Researcher: The target is a pyridoxamine 5'-phosphate oxidase N-terminal domain-containing protein from candidate-phyla bacteria.

Its sequence is: MALNKSEITKLLSKEQLVYIATVKQNGNPHIAPIWFVYHQGKIYFETDKTTVKFGNIKRHNRIALCFSGKPGYIIEGSVEWWVEKEAPVPFRKLLWEKYGKDMDDSYITEKTYIFEVIPEKEMSWHYAPGWD

The starting minibinder is: MSKLEQLLAQTKQLLSIAAKGGISAAERAEYKEEVDALMKAVIKEEAAKKKSGTKSKKDEKLVKSTMLLAFRVLQFLY

Predicted structure:
């Protein structure tokens, strides 16, 4: 059974990791783990312009997200992105609030782009009791 | 300092290097191997503590934090 809006919000507020799939120039898949924030109903993440995933997105703006926890949640869609100072959210503050000051070795540079996920297709499900 | 505390510290140091950028393709490959080794060492240490019955709540927290930061390093490397 699919998740309702409240269950999705709880999942996105709790989960620490998502896996992002992107498409390489040769058409092959690429997957990487990312940290993310959930703010005002939208998912944001960052990547450095030197990463494989940034190049993939720039060439072909299609992504899939698979959230690592339970319940299950997958998003397929696209993104919009900005350099940090032009982004529509205070990403550094949101990241720090989610992941805590003790993990504050991560930071944003001039090479960093902030991405907003634009969902086009979503799939969600509950796991059966005792599956883990 | 315990082994898990040492592994957390090493992971934080690698994160600082990866997050600053300006690393070559060869360095990225090397750092990916370092992260892999750190993650394996954490898993090995956790398994040893579980086997001997000595895993504390602090140890659980160290494992979780170190693994989360290791994934953050991978985010910069991929």
């Amino acid at each position: 059974m699919a998740l309702n809006k409240s269950e999705i919000t709880k999942l996105l507020s709790k989960e620490q990791l998502v896996y992002i799939a992107t498409v390489k120039q040769n058409g092959n898949p690429h997957i990487a783990p990312i940290w993310f924030v959930y703010h005002q109903g939208k998912i944001y993440f960052e990547t450095d312009k030197t990463t494989v995933k940034f190049g993939n997105i720039k060439r072909h703006n299609r992504i899939a997200l698979c959230f690592s926890g339970k319940p299950g949640y997958i998003i397929e869609g696209s993104v919009e992105w900005w350099v940090e100072k032009e982004a529509p959210v205070p990403f550094r503050k949101l990241l720090w609030e989610k992941y805590g000051k003790d993990m504050d070795d991560s930071y944003i540079t001039e090479k960093t782009y902030i991405f907003e996920v634009i969902p086009e297709k979503e799939m969600s499900w509950h796991y059966a009791p005792g599956w883990d | 300092m315990s082994k898990l505390e040492q592994l957390l510290a090493q992971t934080k140091q690698l994160l600082s290097i990866a997050a600053k950028g300006g690393i070559s393709a060869a360095e990225r490959a090397e750092y990916k191997e370092e992260v892999d080794a750190l993650m394996k060492a954490v898993i090995k240490e956790e398994a040893a503590k579980k086997k001997s019955g000595t895993k504390s709540k602090k140890d659980e927290k160290l494992v979780k934090s170190t693994m989360l930061l290791a994934f953050r390093v991978l985010q910069f490397l991929y």

How does it sit on the target?

Modeller: The structures and the effect of every change are inferred from computer predictions, not measured. The binder lies mainly along its third helix. Its L68 nestles among target Q16, L17, W35, Y99 and M103, while L69 meets W35 and M103. Binder F71 and L74 cover target P33, R72 forms a salt bridge with target E46, and Q75 hydrogen-bonds to the target's backbone. At the binder's tip, Y78 pairs its backbone with that of target V52 and K53. On the first helix, A19 rests against target Y107.

Researcher: What happens with F71→W + R72→D?

Modeller: Computed binding goes down sharply. In the parent sequence, the best design so far, F71 touches target L17 and P33, and R72 lies against target W35 while pairing with E46. The variant has no reliable placement. Aspartate may repel E46 and tryptophan may be too bulky, but their effects cannot be separated.

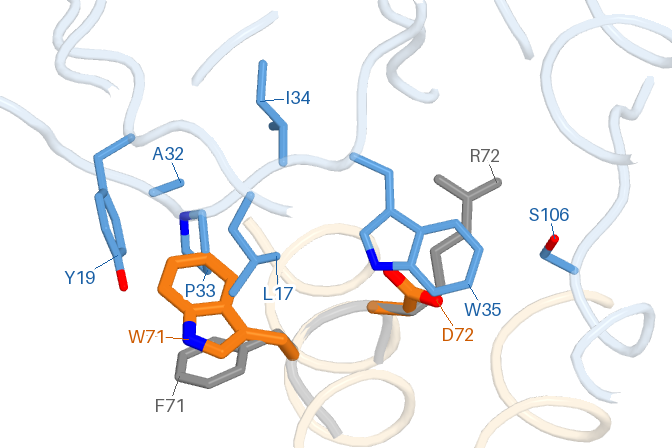
F71→W + R72→D overlaid on the parent's pose near target L17, P33 and W35, with old side chains gray, new ones orange and target residues blue. These views use one predicted model apiece and draw its polar contacts as dashes; the text counts only contacts that most of the models share.

Researcher: And K20→M, on the first helix?

Modeller: Predicted binding is essentially unchanged. Neither lysine nor methionine makes lasting contact with the target, which probably explains why removing the charge matters little. The parent sequence keeps K20.

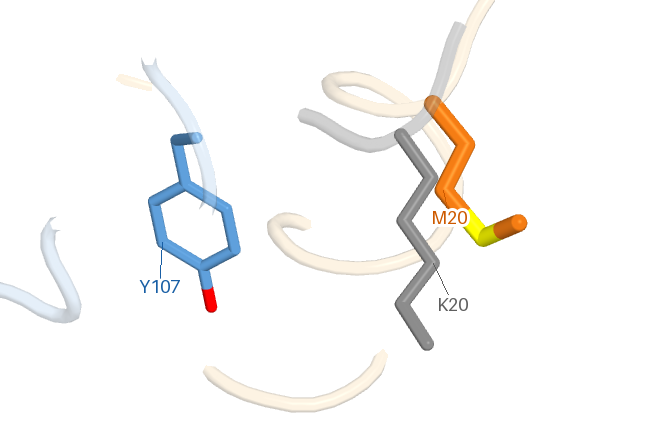
K20→M, shown with target Y107.

Researcher: What about K20→E + L69→H?

Modeller: That is a large predicted loss. K20 has no stable contact to lose, but L69 lies against target W35 and M103, and the variant finds no dependable position. A more polar histidine may suit that greasy patch poorly, though the charge reversal could also contribute.

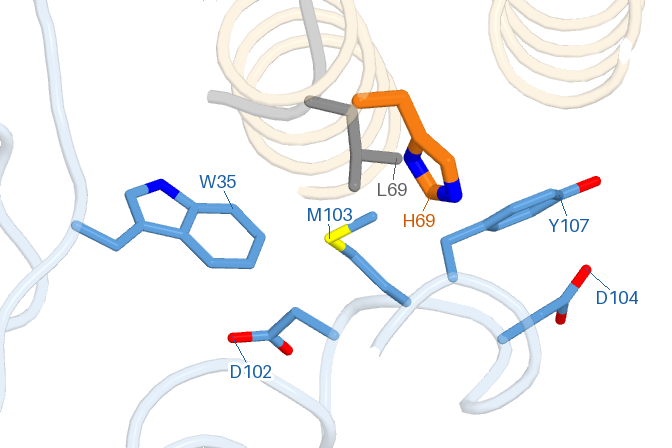
L69→H beside target W35, M103 and Y107.

Researcher: How does F71→D fare alone?

Modeller: The modelled interface deteriorates badly, and the binder's placement becomes uncertain. The phenylalanine covers target L17 and P33, both nonpolar. Aspartate would probably have to shed water there with nothing to compensate its charge.

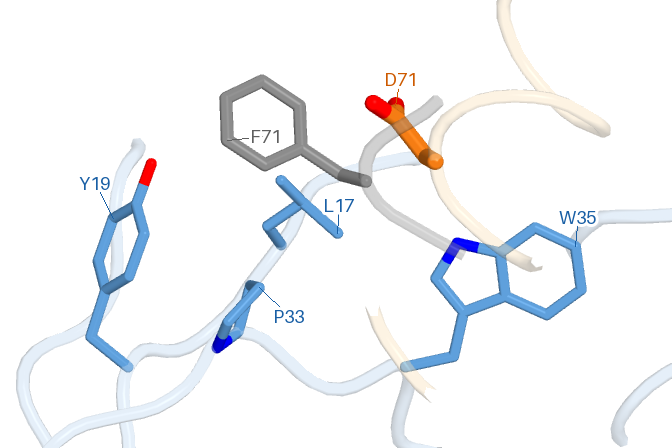
F71→D with target L17, Y19, P33 and W35.

Researcher: What does Q75→F do?

Modeller: Predicted binding is greatly reduced. Q75 touches target I34, hydrogen-bonds to the backbone of W35 and E46, and also bonds to the E46 side chain. A phenyl ring cannot make those bonds and needs more room, which may be why no clear binding mode remains.

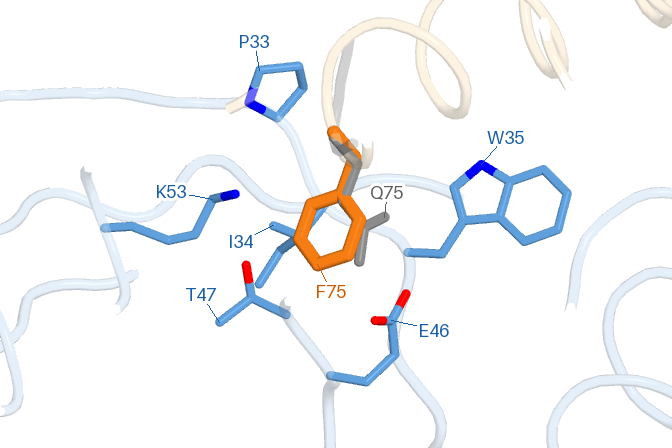
Q75→F superimposed on the parent's pose, among target I34, W35, E46 and K53.

Researcher: Back on the first helix, what comes of S16→V + A19→W?

Modeller: Computed binding falls a long way. In the parent sequence, S16 grazes target Y107 and A19 sits against it, whereas the variant cannot be placed with confidence. Tryptophan may overfill a space that accommodates alanine, but the valine could share responsibility.

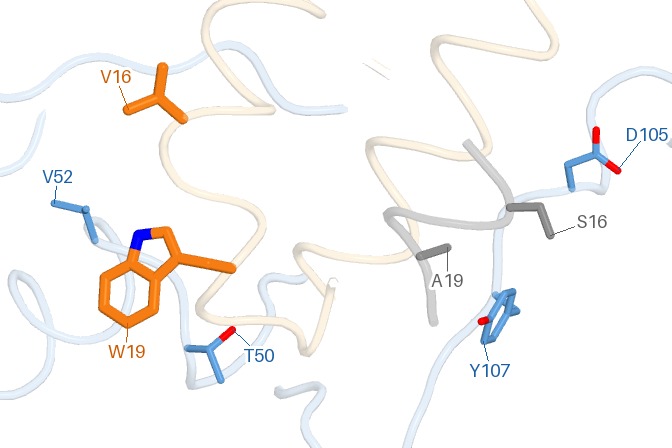
S16→V + A19→W laid over the parent's pose, near target T50, V52 and Y107.

Researcher: And L68→K + F71→D?

Modeller: A heavy predicted loss follows, with no settled pose. L68 occupies a largely hydrophobic patch around target L17, W35 and Y99, and F71 continues that coverage toward P33. Both become charged. Since F71→D is damaging alone, this trial says little about the lysine itself.

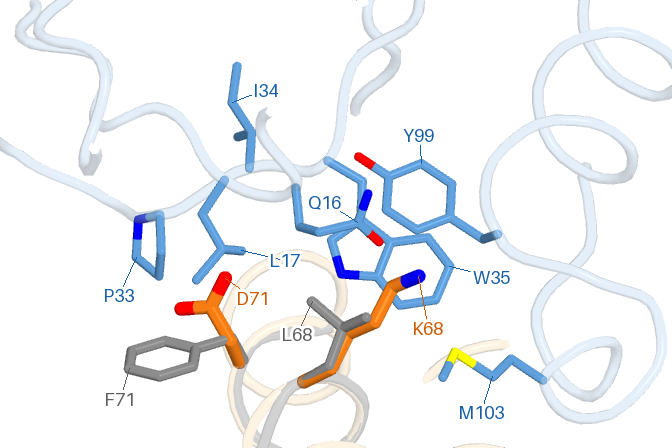
L68→K + F71→D on the parent's pose, with target L17, P33, W35 and Y99.

Researcher: What about L68→Y by itself?

Modeller: The modelled interface deteriorates severely. Leucine fits among target Q16, L17, W35, Y99 and M103, with its backbone hydrogen-bonded to W35. With tyrosine, no trustworthy arrangement emerges. I infer that this site suits a compact, branched side chain better than a long, flat ring with a polar tip.

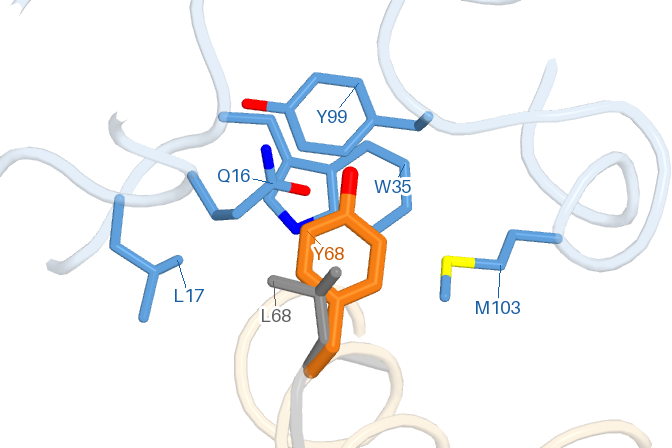
L68→Y overlaid on the parent's pose amid target Q16, L17, W35, Y99 and M103.

Researcher: How does R28→H + F76→W turn out?

Modeller: Predicted binding drops steeply. R28, on the second helix, only brushes target T50, and F76, on the third, only brushes T51 and Y107. Such light contacts don't explain why the variant lacks a reliable pose. Crowding by tryptophan or a disturbed binder fold is possible.

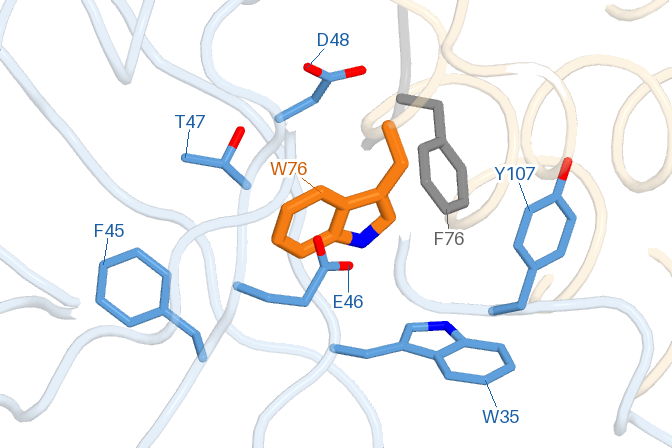
F76→W placed on the parent's pose, near target E46, T47, D48 and Y107.

Researcher: What follows from F71→A + L74→Q?

Modeller: Computed binding goes up, and this becomes the parent sequence. A71 still touches target L17 and P33, and Q74 keeps leucine's contact with P33. Elsewhere, binder Y78 stops resting on target H30, and binder R72 comes near the similarly charged target R92. Neither shift obviously explains a gain. Position 71 seems not to need a ring, and alanine, unlike aspartate, stays nonpolar, but the credit belongs to the pair.

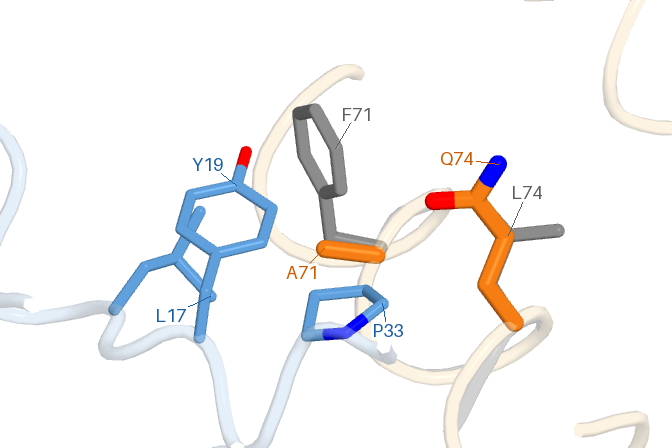
F71→A + L74→Q beside target L17, Y19 and P33.

Researcher: From there, what does K20→Y + L68→F give?

Modeller: It gives a large predicted loss. K20 again has no persistent contact, while L68 sits against target Q16, L17, W35 and Y99. The variant's position is unresolved. Given the result with L68→Y, a ring at 68 is the likelier cause, although this trial doesn't isolate it.

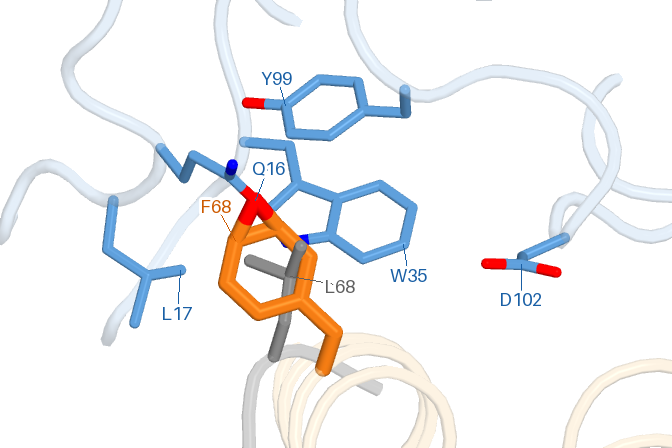
L68→F among target Q16, L17, W35 and Y99.

Researcher: And Q75→F in this parent sequence?

Modeller: Predicted binding is again greatly reduced. Here too the glutamine touches target I34 and bonds to the backbone of W35 and E46, and phenylalanine leaves no convincing pose. The same result in both backgrounds suggests that the amide helps fix the helix in place.

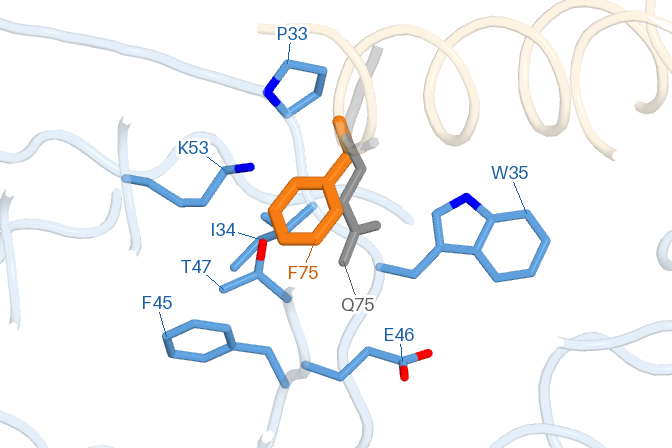
Q75→F laid onto the parent's pose, with target I34, W35, F45 and E46.

Researcher: What is the effect of L68→H + A71→I?

Modeller: The modelled interface gets much worse, with no secure placement. Histidine puts a polar ring where leucine meets target L17, W35 and Y99, and isoleucine adds bulk where alanine meets L17 and P33. Other changes at 68 make histidine a suspect, so this does not show that isoleucine is unsuitable at 71.

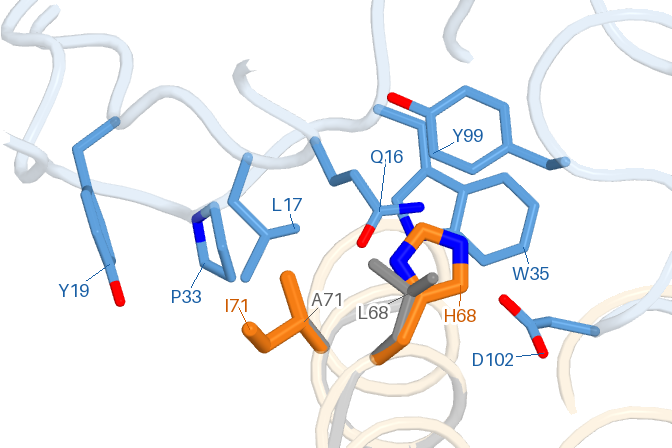
L68→H + A71→I superimposed on the parent's pose, near target L17, P33, W35 and Y99.

Researcher: How about A19→T?

Modeller: That brings a predicted gain and is carried forward. In this parent sequence A19 only skims target I108, whereas threonine lightly touches both Y107 and I108. Binder F76 also settles against target E46. A modest increase in size may help reach this target loop without the crowding that tryptophan could cause.

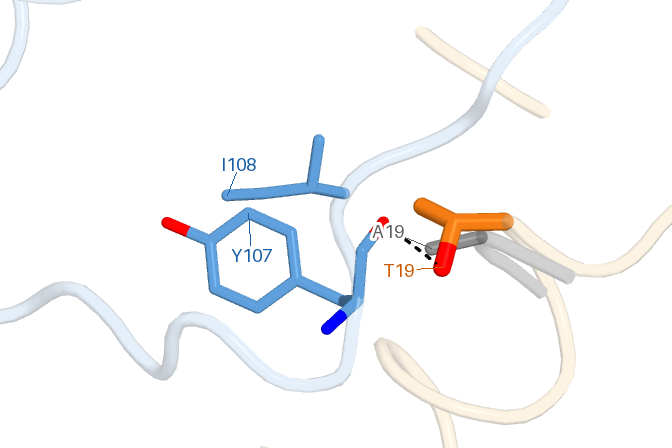
A19→T next to target Y107 and I108.

Researcher: What happens with A18→V + S65→T?

Modeller: Predicted binding is improved, and both changes join the parent sequence. On the first helix, A18 has no regular partner, while valine just reaches target D48. On the third, serine's glancing contact with target D102 becomes firmer with threonine, which keeps a hydroxyl and adds a methyl group. Either or both may fill small gaps at the interface's edge.

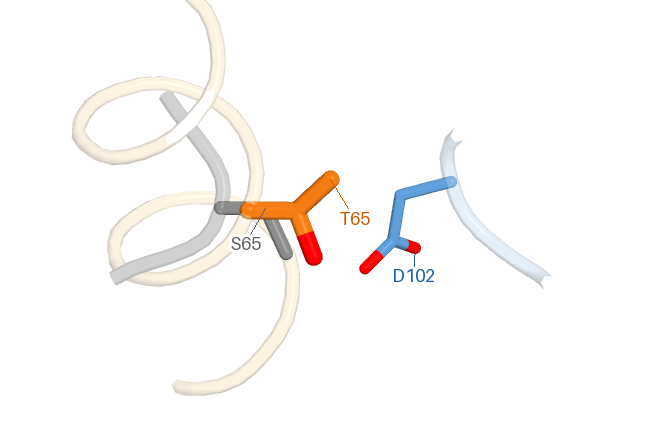
S65→T beside target D102.

Researcher: And L15→I + F76→L?

Modeller: Computed binding goes down substantially, so neither is kept. L15 lies against target Y107, but isoleucine makes no sustained contact. F76 rests on target E46 and T109, whereas leucine merely grazes T51. Binder R72 also loses its contact with target Y107 and its proximity to R92. Both changes preserve hydrophobicity, so shape and reach probably matter at one or both positions.

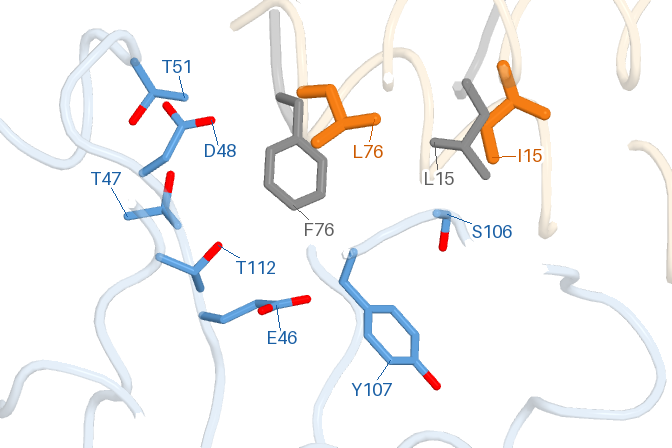
L15→I + F76→L with target E46, T51 and Y107.

Researcher: Which design ranks highest overall?

Modeller: The one carrying A18→V + A19→T + S65→T + F71→A + L74→Q. Its predicted binding is far better than the starting design's, and its interface is modelled with confidence.

Its sequence is: MSKLEQLLAQTKQLLSIVTKGGISAAERAEYKEEVDALMKAVIKEEAAKKKSGTKSKKDEKLVKTTMLLAARVQQFLY

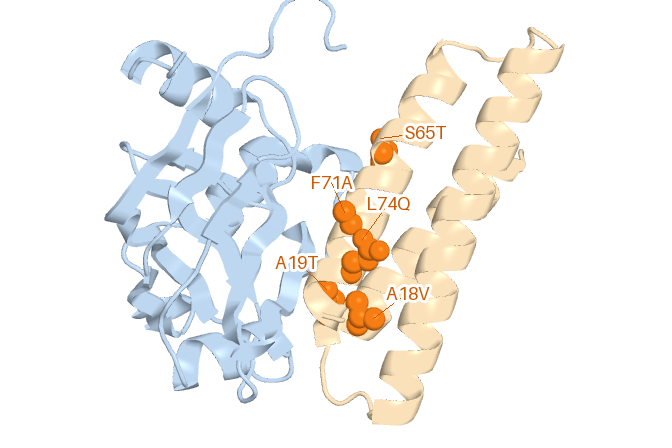
The whole final complex, with the target pale blue, the binder pale orange and side chains that differ from the start as orange spheres.

Researcher: So what does this target want from a binder?

Modeller: The predictions favor a helix laid across target P33, I34 and W35. The clearest preferences are leucine at binder position 68, against target L17, W35 and Y99, and glutamine at 75, bonding to the backbone of target W35 and E46. They also favor keeping binder L69 on target W35, R72 paired with E46, F76 against E46 and T109, and L15 on Y107, though that evidence comes from paired changes.

Around this core, they favor modest side chains, such as threonine at 19 beside target Y107. Alanine at 71 with glutamine at 74 is favored as a pair, as is valine at 18 with threonine at 65. They argue against rings at 68, phenylalanine at 75 and aspartate at 71, and, less certainly, against an acid at 72 or tryptophan at 19 or 76.